Nanobody substitutions against a plasmid maintenance system killer protein

The target was the plasmid maintenance system killer protein from Bacteroidales.

Target sequence: MNVEFERKYLAELYAKGKTDDKKHRFQPQIINGYLKCVKALLNASKMEELSQYRSLNYEKLIGGKKGLSSLRINDQYRLEFREITNANNQTTVEICSLVDITNHYK

Starting nanobody, numbered sequentially along the chain: EVQLVESGGGLVKPGGSLRLSCAASGFTSRIKVMAWFRQAPGKEREFVSAIFDTHVTYYADSVKGRFTISRDNAKNSLYLQMNSLRAEDTAVYYCAAAIDPEGFYDPEYWGQGTLVTVSS

Predicted structure:
């Protein structure tokens, strides 16, 4: 799958393992979990392959976050992303656009 | 030891399209990230887009949805497809490259630039 970042801090975490964004200074295990999610997205040929990794808990979100998908980083954090389909084949996801690392227990 | 040469700049009307190319030569097998930057007259050089050797991409907010970065590792070439061009996209566009992925925002190697003018 092709991967892109919607936010600078996500690109910094991928490139440097850290970010200058004070609002997104995560502990190392959260950063490592994020990098594992990115690697899984890059290696997958299709979204169905992600469902085989129970620890990732791949989900399409509903309600106010409809249109986003998520992968589990740990019990508290998830990586939220958009699935962008190929214009020639509406059922085939071509790009995963990374939106945010979110905490369910704010 | 890496040389970068941009091409494809020119004059285009608002709403038009242009494709920039960058040819890399020298010790290119070590390049981990390539990027486009731009500098408008009287302004600081700003980041436009980056692509890693993994093909992961990142775009500045001002160009997202209009510009598409791509690379051909076999040809050591970088491209920028620019659509829906606006007057504020007028700048000298620079190809850039870095050996370390973290250099996407502060690359070591720079081209000479190619001028893009968006004007009626």
């Amino acid at each position: 799958m092709n991967v892109e970042f919607e936010r600078k801090y996500l690109a910094e975490l991928y490139a440097k393992g850290k970010t200058d964004d004070k609002k997104h200074r995560f502990q190392p295990q959260i950063i490592n979990g994020y990098l594992k999610c990115v690697k899984a997205l890059l290696n997958a040929s299709k979204m169905e392959e992600l469902s085989q990794y129970r620890s990732l808990n791949y989900e399409k979100l509903i309600g106010g976050k409809k249109g986003l998908s998520s992968l589990r980083i740990n019990d508290q954090y998830r990586l939220e992303f958009r699935e962008i389909t190929n214009a020639n084949n509406q059922t085939t996801v071509e790009i995963c656009s990374l939106v945010d690392i979110t905490n369910h227990y704010k | 030891e890496v040389q970068l040469v941009e091409s494809g700049g020119g004059l285009v009307k608002p709403g038009g399209s242009l494709r920039l190319s960058c040819a890399a030569s020298g010790f290119t097998s070590r390049i981990k990230v390539m990027a486009w930057f731009r500098q408008a007259p009287g302004k600081e050089r700003e980041f436009v887009s980056a692509i890693f050797d993994t093909h992961v991409t990142y775009y500045a907010d001002s160009v997202k949805g209009r510009f598409t970065i791509s690379r051909d590792n076999a040809k050591n070439s970088l491209y920028l497809q620019m659509n829906s061009l606006r007057a504020e996209d007028t700048a000298v566009y620079y190809c850039a490259a870095a050996i370390d992925p973290e250099g996407f925002y502060d690359p070591e190697y720079w081209g000479q630039g190619t001028l893009v003018t968006v004007s009626s």

All structures and effects on binding described here were computational predictions, not measurements.

The first variant, P101T in the nanobody's CDR3, was predicted to boost binding. Proline had rested against A15, in a helix of the target. Threonine kept that contact and added a hydrogen bond to the backbone of the same alanine, a bond that a proline side chain cannot make and the likely source of the gain. P101T was carried forward.

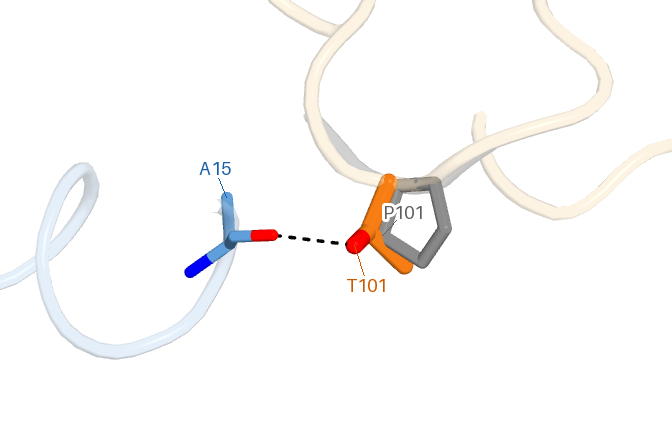
P101T beside target A15, with the old side chain in gray, the new one in orange and the target in blue. In every panel, a dashed line is a polar contact in that particular model; the text counts only contacts that most of the models share.

Y58F, in CDR2, left the modelled interface about as good as that of the best design so far. Phenylalanine lay against target F5, R7, K8 and A11 just as tyrosine had, suggesting that the hydroxyl added little. Elsewhere, the nanobody's framework residue K64 exchanged a hydrogen bond to the backbone of target E6 for a salt bridge with that residue. The tyrosine was retained.

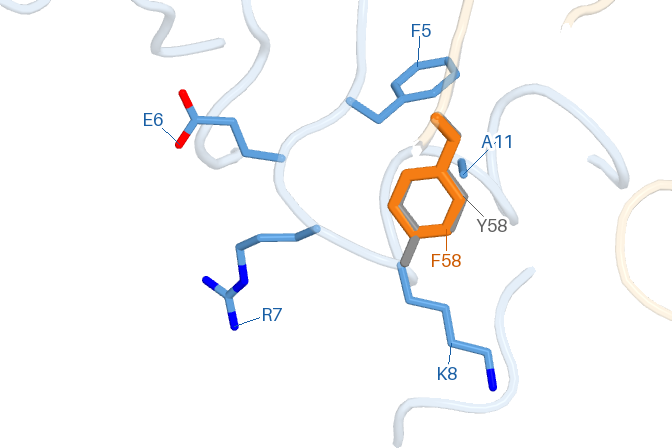
Y58F with target F5, E6, R7, K8 and A11.

With E102P in CDR3, the modelled interface deteriorated sharply. Glutamate had leaned on target K16, whereas the proline variant could not be placed reliably on the target. Proline restricts the backbone and lacks an amide hydrogen, so it may have disturbed the shape of the loop.

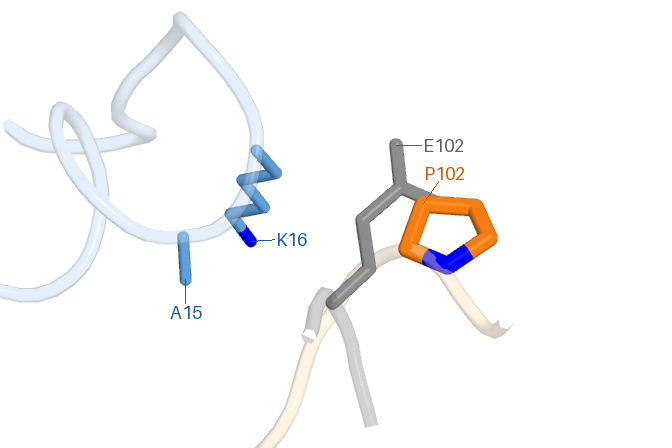
E102P with target A15 and K16.

F104H, also in CDR3, was expected to reduce affinity greatly. Phenylalanine had covered target A11 and A15, whose small side chains offer a nonpolar patch on the helix. With histidine, no dependable arrangement of the complex emerged, perhaps because a smaller, more polar ring suited that patch poorly.

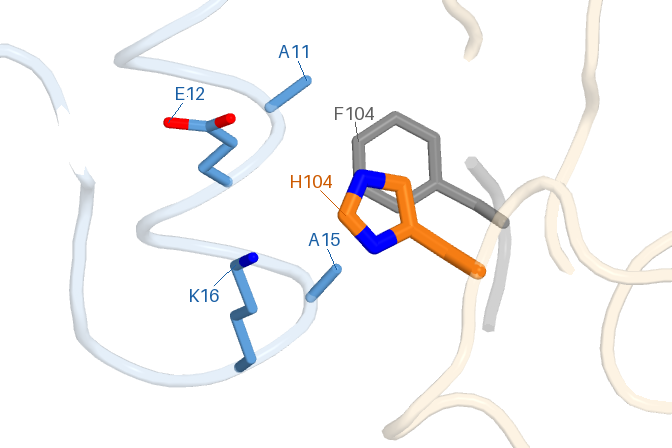
F104H with target A11, E12, A15 and K16.

The Y58L variant ranked far worse than the best design so far. Tyrosine had spanned target F5, R7, K8 and A11, reaching from a strand across a loop to the helix, and with leucine the nanobody's position became uncertain. Since phenylalanine had been tolerated, the site appeared to need a broad, flat ring as well as nonpolar character.

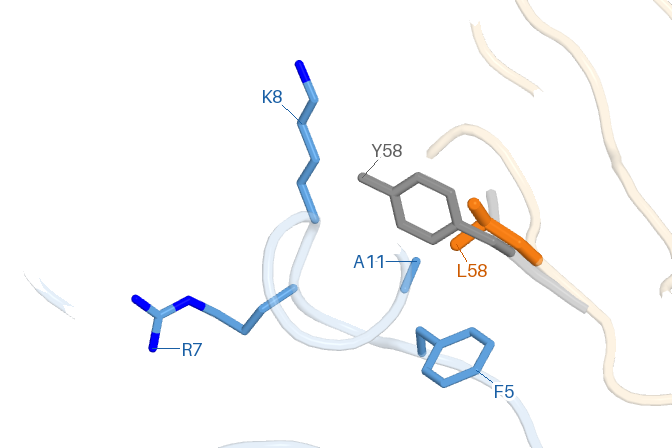
Y58L with target F5, R7, K8 and A11.

The double substitution Y58L/F104V was predicted to diminish binding severely. It removed both rings that had met target A11, along with their other contacts, and gave no trustworthy complex. Y58L had already been very damaging alone, so the effect of the valine could not be separated.

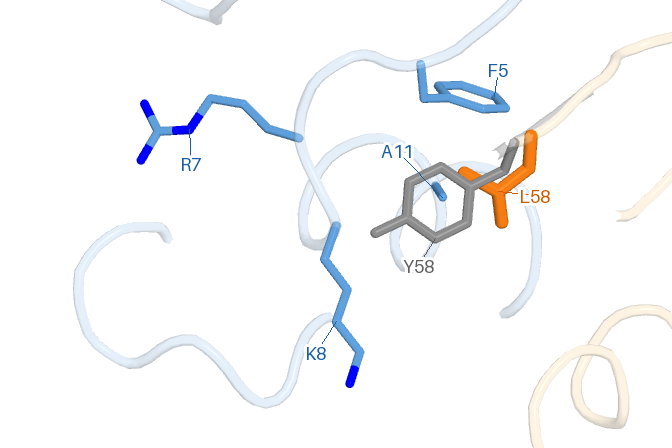
Y58L from the Y58L/F104V variant, with target F5, R7, K8 and A11.

T101L was expected to hurt considerably. Leucine still touched target A15, but threonine's hydrogen bond to the backbone there was gone. The missing bond, possibly together with the extra bulk, offered a plausible explanation: a nonpolar contact did not seem to replace a well-placed hydroxyl.

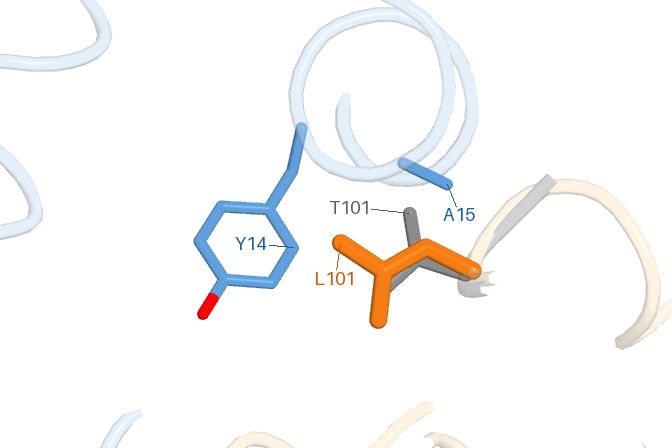
T101L with target Y14 and A15.

In CDR2, F52I ranked worse. Phenylalanine had lain across target Y14 and A15, while isoleucine reached only Y14. Neighbouring nanobody residues also changed partners: T54 lost its hydrogen bond to target Y14 and V56 lost contact with target V3, although H55 gained a backbone hydrogen bond with V3. The smaller side chain probably covered too little of the helix.

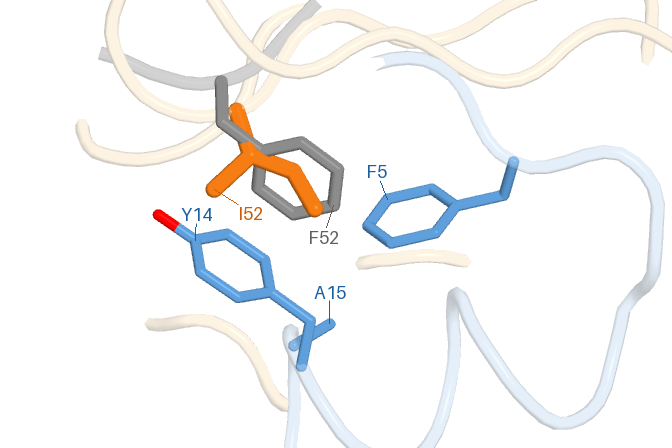
F52I with target F5, Y14 and A15.

The modelled interface deteriorated greatly with V56Y. This CDR2 valine had nestled among target V3, F5, Y14 and L42, a hydrophobic cluster where strand and helices meet. The tyrosine variant had no convincing placement, most likely because its ring was too large for a space that suited valine.

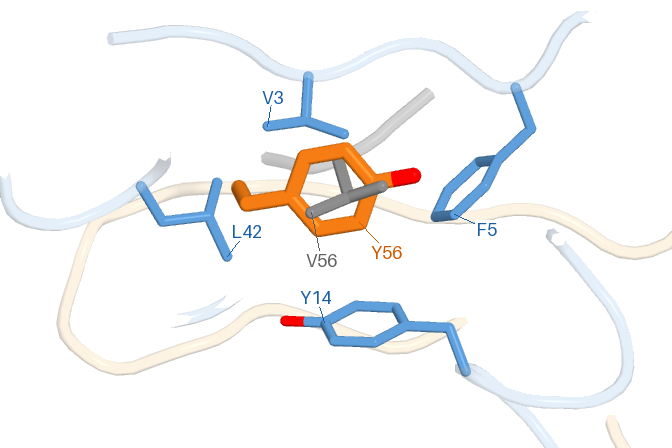
V56Y with target V3, F5, Y14 and L42.

T101F was expected to reduce affinity substantially. Threonine had both touched target A15 and bonded to its backbone, whereas phenylalanine left the binding geometry unresolved. Taken with the proline and leucine results, this suggested that position 101 preferred a small side chain able to form a hydrogen bond.

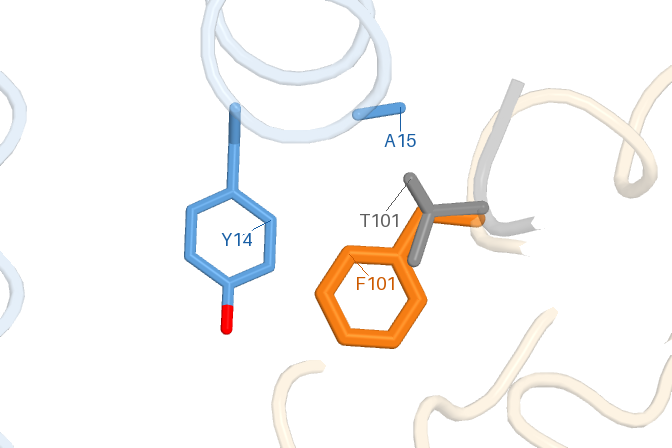
T101F with target Y14 and A15.

Y58V was predicted to diminish binding markedly. No reliable complex was obtained once valine replaced the ring that had met target F5, R7, K8 and A11. Valine is shorter even than leucine, and the result supported the inference that this stretch of the target called for an aromatic partner.

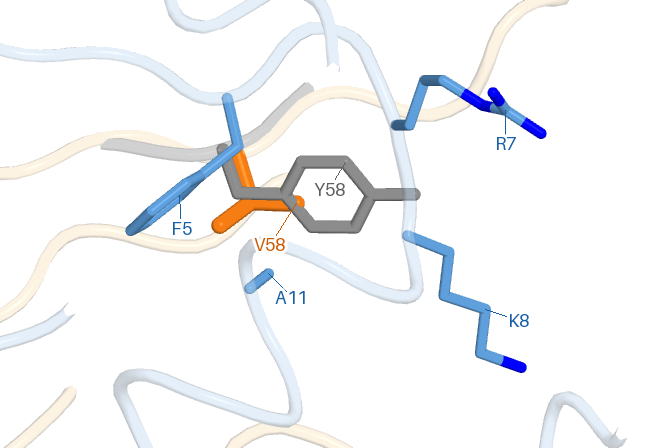
Y58V with target F5, R7, K8 and A11.

The F104K variant ranked far worse. A flexible, charged chain took the place of the ring over target A11 and A15, and the prediction did not settle on a binding position. Lysine was probably a poor cover for the two alanines, and its charge may also have been unwelcome near target K16.

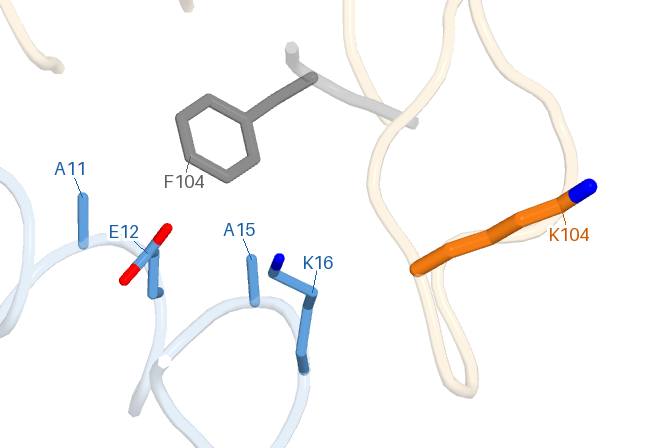
F104K laid onto the earlier design's pose, with target A11, E12, A15 and K16.

With Y105E in CDR3, the modelled interface improved. Tyrosine had simply rested against target K8, but glutamate formed salt bridges with both K8 and K16 of the target. Nanobody E102 also gained a backbone hydrogen bond with target A15. The new carboxylate lay close to the like charge of target E12, yet the gains apparently outweighed that repulsion. Y105E joined P101T in the best design so far.

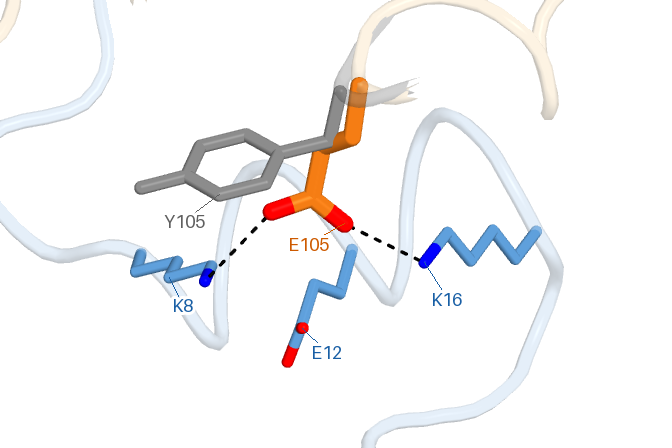
Y105E with target K8, E12 and K16.

The CDR3 pair E102A/D106N was expected to enhance affinity. Alanine preserved both the backbone hydrogen bond with target A15 and the contact with target K16, while position 106 made no lasting contact with the target before or after. The contacts therefore did not explain the gain. Removing negative charge around nanobody E105 may have helped, but neither substitution could be credited alone. Both were carried forward.

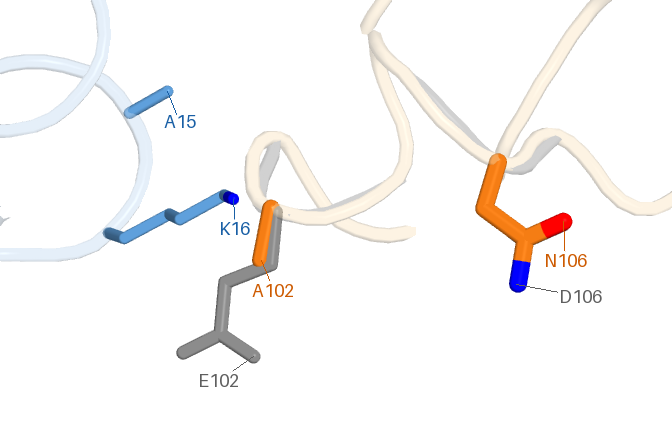
E102A/D106N with target A15 and K16.

A102M/F104I was expected to hurt badly. Alanine had bonded through its backbone to target A15 and touched K16, and phenylalanine had covered target A11 and A15; with both replaced, the nanobody's placement was in doubt. Loss of the ring would fit the earlier results at position 104, although the longer methionine could also have contributed.

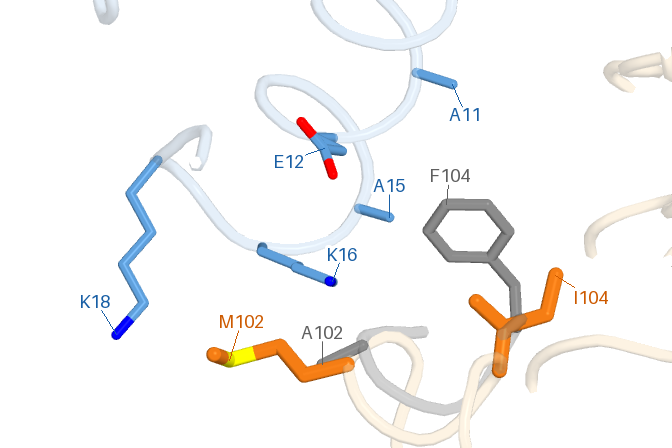
A102M/F104I laid onto the earlier design's pose, with target A11, E12, A15, K16 and K18.

T54G, in CDR2, was predicted to boost binding. Threonine's hydrogen bond to target Y14 disappeared, glycine only grazed target N2, and nanobody V56 lost contact with target V3. In exchange, nanobody H55 gained a hydrogen bond to target N2 and a backbone hydrogen bond with V3, extending the pairing that nanobody T57 already made with this strand. Glycine's flexibility may have let the loop settle along the strand. The substitution was kept.

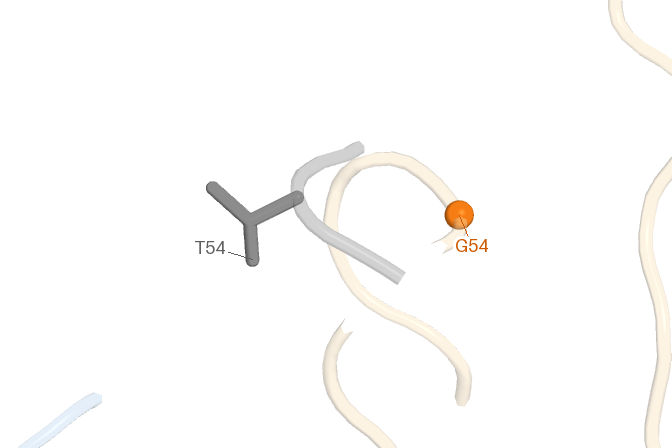
T54G, with the old binder laid onto the new pose and no target residue close enough to be drawn.

F104H, tried again in this new background, ranked far worse than the best design so far. Phenylalanine now lay against target A15 and K16, whereas histidine only brushed A15, and nanobody E105 lost its salt bridge with target K8. The phenyl ring thus seemed both to cover the helix and to help position the neighbouring glutamate.

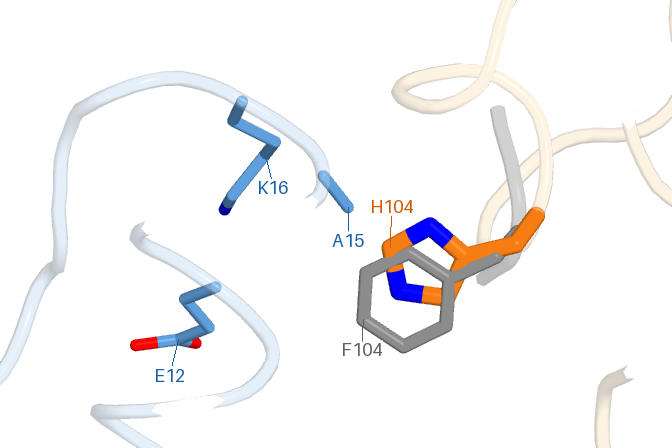
F104H with target E12, A15 and K16.

The best design overall carried T54G/P101T/E102A/Y105E/D106N. It ranked far better than the starting nanobody, and its interface was predicted with confidence.

Final sequence: EVQLVESGGGLVKPGGSLRLSCAASGFTSRIKVMAWFRQAPGKEREFVSAIFDGHVTYYADSVKGRFTISRDNAKNSLYLQMNSLRAEDTAVYYCAAAIDTAGFENPEYWGQGTLVTVSS

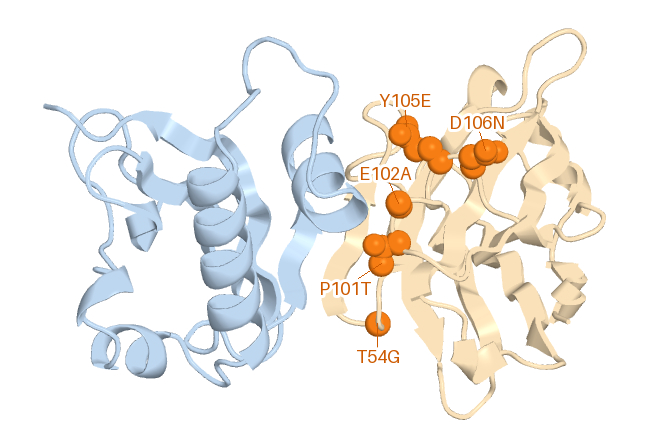
The whole final complex, with the target in pale blue, the nanobody in pale orange and the side chains that differ from the start as orange spheres.

Against this target, the predictions favored a nanobody that paired its CDR2 backbone with the target's first strand and covered the adjacent helix with aromatic rings. In CDR2, H55 and T57 supplied the backbone hydrogen bonds to target V3 and F5, and glycine was preferred to threonine at 54. A compact valine at 56 fitted among target F5, Y14 and L42, phenylalanine at 52 covered target Y14 and A15, and either tyrosine or phenylalanine served at 58. Framework K64 added hydrogen bonds to the backbone of target F5 and E6.

In CDR3, the predictions favored a small hydrogen-bonding threonine at 101 beside target A15, phenylalanine at 104 against the helix, and glutamate at 105 between target K8 and K16. Alanine at 102 and asparagine at 106 were favored as a pair. The changes to avoid, by the same predictions, were aliphatic replacements for the rings at 52 and 58, loss of the phenyl ring at 104, bulky side chains at 56 or 101, and proline at 102.